# Antibody substitutions against the Sm domain of LSM12 homolog B

The target is the Sm domain of protein LSM12 homolog B from Danio rerio.

Target sequence: APGPGEYFSVGSHVSCLTCLGQRLQGEVVAFDYPSKMLTLKCAPSSGKPNLSDVMLVNLAYVSEVDII

Starting antibody Fv: VH: QVQLVQSGAEVKKPGASVKVSCKAFGYTDPKQPNHWVRQAPGQGLEWVGWIRFDNGKTNYAQKFQGRVTMTRDTSISTAYMELSRLRSDDTAVYYCARLLHPPQLGPIWGQGTMVTVSS VL: DIQMTQSPSSVSASVGDRVTIACRASESVIFFLNWYQQRPGKAPQLLIYAADNLESGVPSRFSGSGSGTDFTLTINSLQPEDFATYYCQQSLIGRRTFGGGTKLEIK

Backbone model:
């Protein structure tokens, strides 16, 4: 069985709903279990190809998570 | 600072319907679900479903599909749960709750509404 | 829906004892597992979130552990105020499901 640090593999796609109602969606580029910190690569807010937004998400403070 | 205040106790006969209200005082994010959870006397917690304030979208536990309707009135910050075709095993305390995680606020529960179904 | 199973359903213990409560999910909830305490006549109160994070104001004698499908709540050095029912609850999916509860009675 995977350990807790293995649930969010690099390259997985996830969707998170934050405690403030914001939906964040992207590809996992890193996950640190002790901090519960997830780093996502998301579609760029600028819309420009070749760019991505990087989001830091503390999973201890989200209200739901979906692995897509 | 946030409070959820529910309507008073109800006594109903089998076959009737009950509608429980839950009014929010203070700021709550309308995009976060308002959950309903019930607890029969001496029994455990049972999730009934949720409604989102901003769009009225609902999600019901399978057990209650077809018997529960959740609505809201955004102008008075009030959520409603209506349960129809009541049976004696629907006797329970019905809680509304905002089950958001920190950092701002922990979960917030209403005081509960006792619904008694008896002949 | 994800089924949550708690064991034991009740336990009788003395002040000072160490008590362990188990919760098993029918499918992995990763670490998205909360523990609630409910005292008679009161609404549930959050103790632990994300498997092992203590909620603010919760005594350090409470701890949580586990991931995937198997989780544990531990109370070290049980106190009289810990007489209550304890529930696990998955938070991975917005359709929140609770365990059946564990009633802790003081001998």
């Amino acid at each position: 069985a995977p350990g807790p640090g293995e649930y969010f593999s690099v390259g997985s796609h996830v969707s998170c709903l934050t405690c403030l109602g914001q939906r964040l969606q992207g590809e996992v580029v890193a996950f640190d279990y002790p901090s519960k910190m997830l780093t996502l690569k998301c579609a760029p807010s600028s819309g420009k190809p070749n760019l991505s937004d990087v989001m830091l998400v503390n999973l201890a403070y989200v209200s739901e998570v979906d692995i897509i | 600072q946030v409070q959820l205040v529910q309507s008073g106790a109800e006594v109903k006969k089998p076959g009737a319907s009950v509608k429980v209200s839950c009014k929010a005082f203070g700021y709550t994010d309308p995009k976060q679900p308002n959950h309903w959870v019930r607890q029969a006397p001496g029994q455990g917690l049972e999730w009934v479903g949720w409604i989102r304030f901003d769009n009225g979208k609902t999600n019901y536990a399978q057990k209650f599909q077809g018997r529960v309707t959740m609505t809201r009135d955004t102008s008075i910050s009030t959520a409603y749960m209506e349960l129809s075709r009541l049976r004696s095993d629907d006797t329970a305390v019905y809680y509304c709750a905002r089950l958001l995680h920190p950092p701002q606020l922990g979960p917030i529960w209403g005081q509960g509404t006792m619904v008694t179904v008896s002949s | 829906d994800i089924q949550m199973t708690q064991s034991p359903s009740s336990v009788s213990a003395s002040v000072g004892d160490r008590v362990t409560i188990a919760c098993r999910a029918s499918e992995s909830v990763i670490f998205f597992l909360n523990w609630y305490q409910q005292r008679p006549g009161k609404a549930p109160q959050l103790l632990i979130y994300a498997a092992d994070n203590l909620e603010s104001g919760v005594p350090s004698r409470f701890s949580g552990s586990g991931s995937g499908t198997d989780f544990t709540l531990t109370i070290n050095s049980l106190q009289p105020e810990d007489f209550a029912t304890y529930y696990c609850q998955q938070s991975l999916i917005g359709r929140r499901t609770f365990g059946g509860g564990t009633k802790l009675e003081i001998k």

All structures and binding outcomes described here are predicted, and none is measured.

## CDR-H3 and the surface around Y61

The first mutant, H:P103E, is predicted to be neutral. (H: and L: mark the antibody's heavy and light chains, each numbered sequentially; target residues have no prefix.) The proline rests against Y61, whereas the glutamate finds no lasting partner. H:L100 and H:L105 now meet Y61 and H:P102 reaches L20, although L:A50 leaves A60. Neighboring nonpolar side chains seem to cover for the proline. The starting design remains the parent sequence, the best so far and the basis for the next mutant.

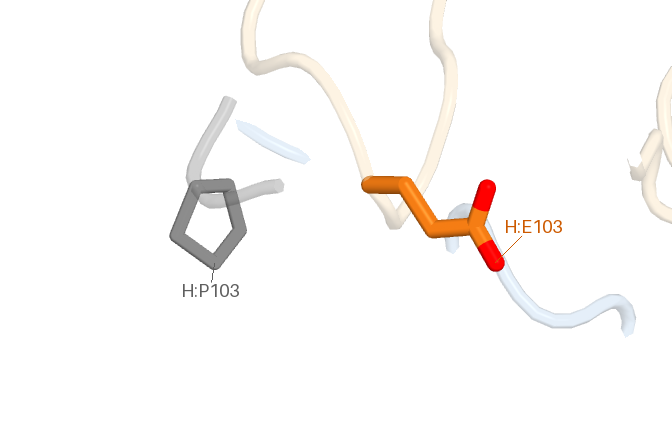
H:P103E, with the old binder overlaid on the new pose, the old side chain gray and the new one orange; target residues, otherwise blue, are too distant to appear. Only one of the repeated predictions is pictured each time, with dashes for its possible hydrogen bonds; the text follows the consensus of the predictions, so the two can differ.

H:P102V + L:N53T is predicted to be deleterious. In the parent sequence, H:P102 lies against Y61 and L:N53 hydrogen-bonds to K36. The mutant cannot be placed reliably on the target, so its contacts are unknown. Valine may loosen a loop that proline constrains, or threonine may be too short to reach K36.

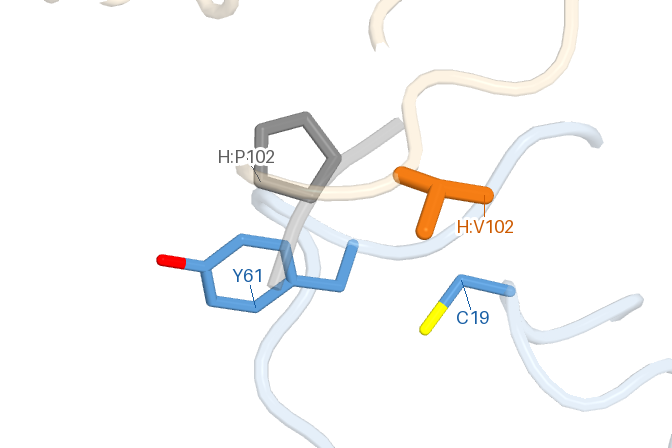
H:P102V with target residues C19 and Y61.

## CDR-H1, the light-chain loops and the target's strands

For H:Q32F + L:A50F, the predicted effect is deleterious. Beforehand, H:Q32 touches C19 and hydrogen-bonds to S63 and the T18 backbone, while L:A50 sits against A60. Afterward, no dependable binding arrangement emerges. A ring may not fit where alanine does, or the glutamine's hydrogen bonds may be missed; this pair cannot separate the two possibilities.

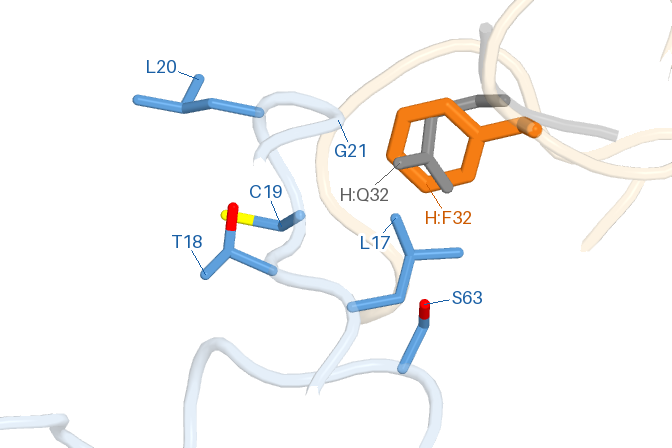
H:Q32F with target residues L17, T18, C19, L20, G21 and S63.

L:G94D + L:R96S is also predicted to be deleterious, and its placement is uncertain. In the parent sequence, L:G94 grazes E64 and L:R96 hydrogen-bonds to the S63 backbone. Serine lacks arginine's reach, and both substitutions make the loop more negative, which plausibly suits a strand bearing E64 and D66 poorly.

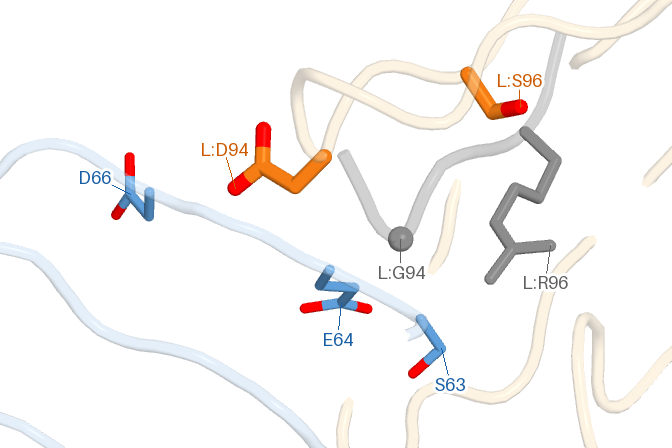
L:G94D + L:R96S with target residues S63, E64 and D66.

The prediction for L:L92D + L:I93G is deleterious. L:L92 originally just brushes E64 and V65, and L:I93 has no stable partner. With no trustworthy model of the mutant complex, these slight contacts explain little. Repulsion between aspartate and E64, or extra flexibility from glycine, may contribute.

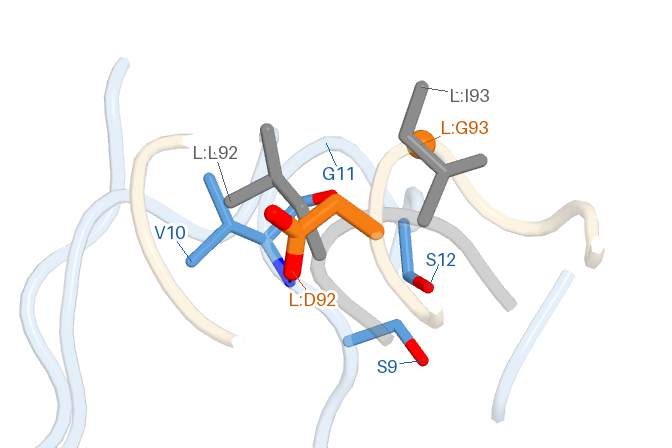
L:L92D + L:I93G, with the old binder overlaid on the new pose, beside target residues S9, V10, G11 and S12.

H:Q32F + L:I93N is predicted to be beneficial and becomes the parent sequence. H:F32 trades the glutamine's hydrogen bonds for packing across L17, C19, L20 and G21, a largely nonpolar patch suited to an aromatic ring. Where isoleucine was unengaged, L:N93 pairs backbone to backbone with V65 and hydrogen-bonds to the I67 backbone. Backbone hydrogen bonds also form between L:G94 and D66 and between H:K31 and R23. H:R52 settles against R23, while L:Y49 loses its hydrogen bond to Y61.

Neither substitution can take sole credit. Since H:Q32F also appears in a deleterious pair, either L:A50F causes that loss or the phenylalanine needs the support of L:I93N.

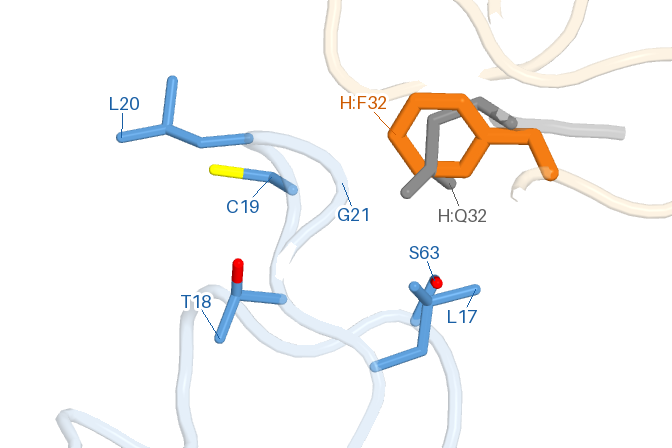
H:Q32F among target residues L17, T18, C19, L20, G21 and S63.

H:D29F + H:F32Q is predicted to be neutral and is not kept. The restored glutamine retains only L17 from the ring's patch, but H:F29 packs against L20 and G21, which the aspartate only skimmed. H:L100 also reaches L17 and G21, while losses include the pairing of L:N93 with V65. Covering the patch from other positions may offset removal of the ring.

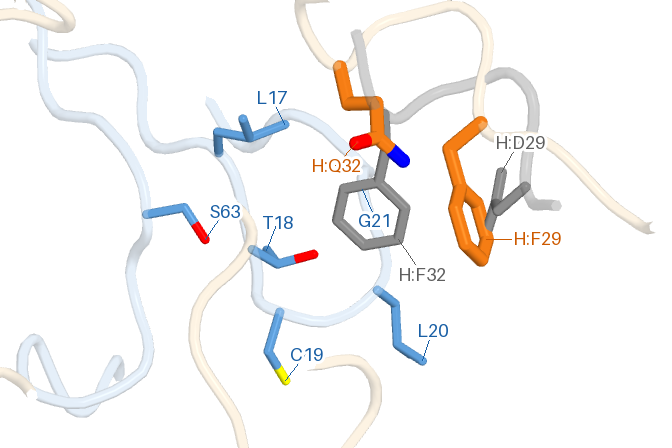
H:D29F + H:F32Q with target residues L17, T18, C19, L20, G21 and S63.

With H:K31N, the prediction is again neutral. Asparagine preserves the lysine's contact with G21 and its backbone hydrogen bond to R23, and adds a hydrogen bond to the G21 backbone. H:H101 gains S63, but some light-chain packing against F8, K36 and A60 disappears, perhaps canceling the gains. The parent sequence keeps H:K31.

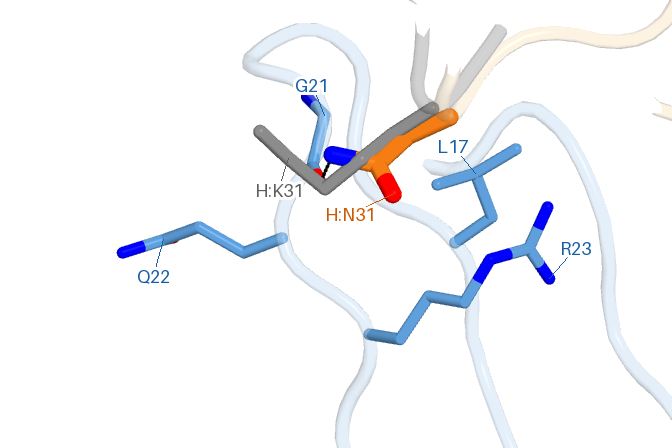
H:K31N with target residues L17, G21, Q22 and R23.

## CDR-L1 and the aromatic patch

L:F31L is predicted to be slightly beneficial and is carried forward. The phenylalanine contacts the target's F31, Y33, K36 and L59, and leucine keeps all but L59. L:S67 gains Y7, while L:Y49 parts from Y61 and L:A50 from A60. A smaller hydrophobic side chain appears sufficient here, although the contacts do not clearly explain its advantage.

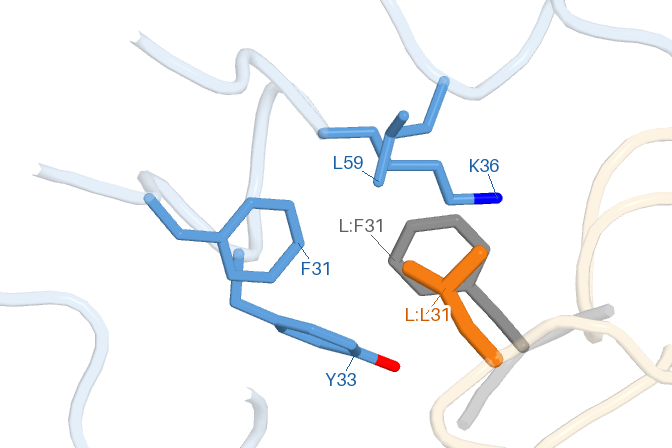
L:F31L with target residues F31, Y33, K36 and L59.

## The heavy-chain loops near C19 and CDR-L2 near K36

H:D29F + H:L105F has a neutral predicted effect, leaving the parent sequence unchanged. H:D29 lightly touches L20 and G21, and H:L105 lies against C19 and Y61, but neither new ring holds a contact. Elsewhere, H:F32 gains S63, H:P33 meets E64 and H:H101 hydrogen-bonds to the A60 backbone, which may balance the losses. H:F29 possibly reaches the nonpolar patch only when H:F32 is absent.

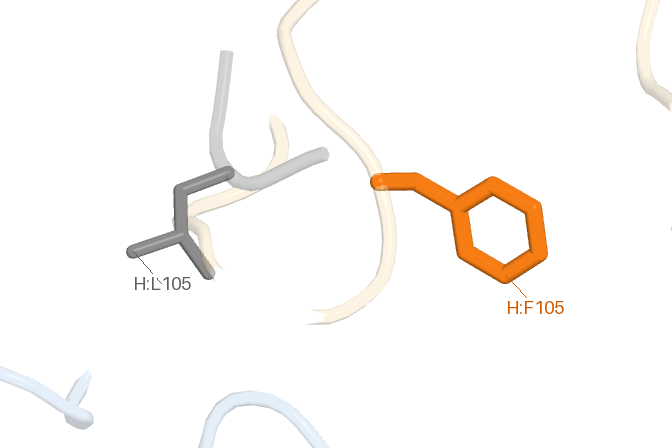
H:L105F, with the old binder overlaid on the new pose and no target residue near enough to draw.

H:F32Q + H:P107I is predicted to be deleterious. The ring's broad packing gives way to hydrogen bonds with S63 and the backbones of T18 and C19, and new contacts from H:L99 and H:H101 apparently do not compensate. Unlike the earlier, neutral reversion, this one has no H:F29 to cover the patch, which suggests that nonpolar coverage matters. However, although neither H:P107 nor H:I107 engages the target, losing the proline could also alter the loop.

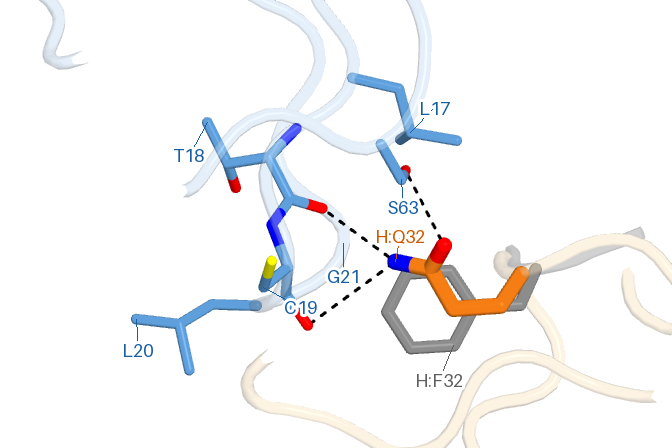
H:F32Q with target residues L17, T18, C19, L20, G21 and S63.

The pair H:L100F + L:N53E is predicted to be beneficial, and both substitutions enter the parent sequence. The asparagine's hydrogen bond to K36 becomes a glutamate salt bridge, and the longer side chain also rests on A60. H:L100F merely exchanges a glancing contact with C19 for one with S63. Charge pairing is the likelier explanation, though neither substitution is tested alone.

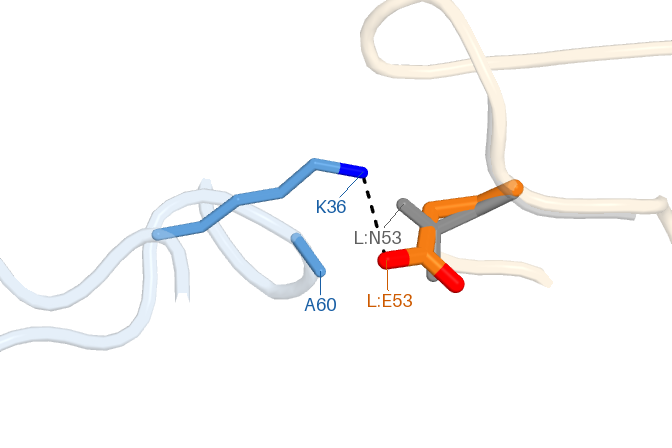
L:N53E with target residues K36 and A60.

H:P102G is predicted to be neutral and is not adopted. By now the proline only brushes C19, A60 and Y61, and glycine makes no persistent contact. H:R52 also leaves R23. Neither the proline ring nor that arginine packing seems essential in this background.

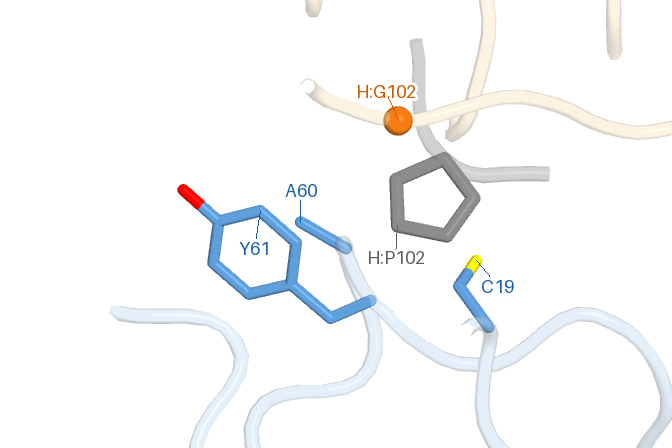
H:P102G with target residues C19, A60 and Y61.

For H:L105Q, the predicted outcome is neutral, so the leucine stays. Neither side chain holds onto the target, which may explain why a polar replacement is tolerated. The contacts of H:R52 with R23, and of L:L31 and L:G66 with Y33, lapse without evident cost.

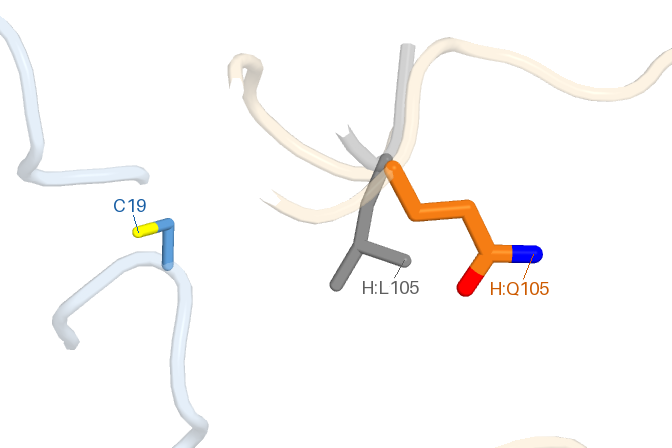
H:L105Q with target residue C19.

## The interface as a whole

The best design carries H:Q32F + H:L100F + L:F31L + L:N53E + L:I93N. It is predicted to be far better than the start, with moderate confidence in the modeled interface.

Final sequence: VH: QVQLVQSGAEVKKPGASVKVSCKAFGYTDPKFPNHWVRQAPGQGLEWVGWIRFDNGKTNYAQKFQGRVTMTRDTSISTAYMELSRLRSDDTAVYYCARLFHPPQLGPIWGQGTMVTVSS VL: DIQMTQSPSSVSASVGDRVTIACRASESVILFLNWYQQRPGKAPQLLIYAADELESGVPSRFSGSGSGTDFTLTINSLQPEDFATYYCQQSLNGRRTFGGGTKLEIK

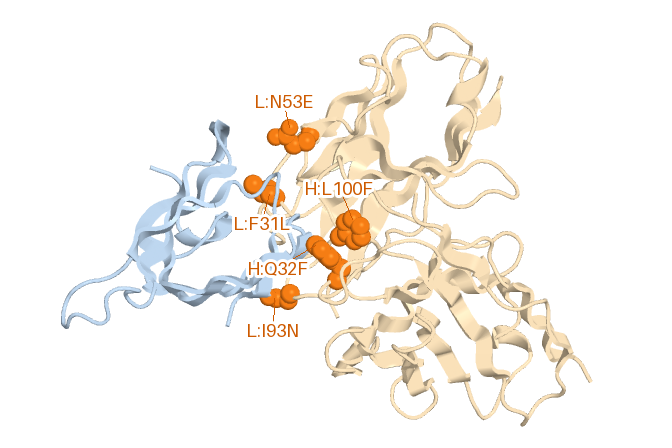
The final complex, with the target pale blue, the binder pale orange and side chains that differ from the start as orange spheres.

The predictions favor nonpolar coverage of the patch formed by L17, C19, L20 and G21, supplied here by the ring of H:F32. They also favor hydrophobic side chains at L:I30, L:L31 and L:F32, against Y7, F8, Y33, L59 and V65, with leucine slightly preferred to phenylalanine in the middle position.

Along the strand from V65 to I67, the favored arrangement combines nonpolar packing by L:L92 with backbone-directed hydrogen bonds from the polar L:N93 and the small L:G94. At K36, it uses acidic partners, L:D52 and L:E53. CDR-H3 appears more forgiving, with single substitutions at H:P102, H:P103 and H:L105 each predicted to be neutral.

The predictions argue against making CDR-L3 more negative near E64 and D66, placing a bulky ring at L:A50, or removing H:F32 without otherwise covering its patch. They also disfavor H:P102V + L:N53T. Each of these cautions rests on paired substitutions, so the responsible residue remains an inference.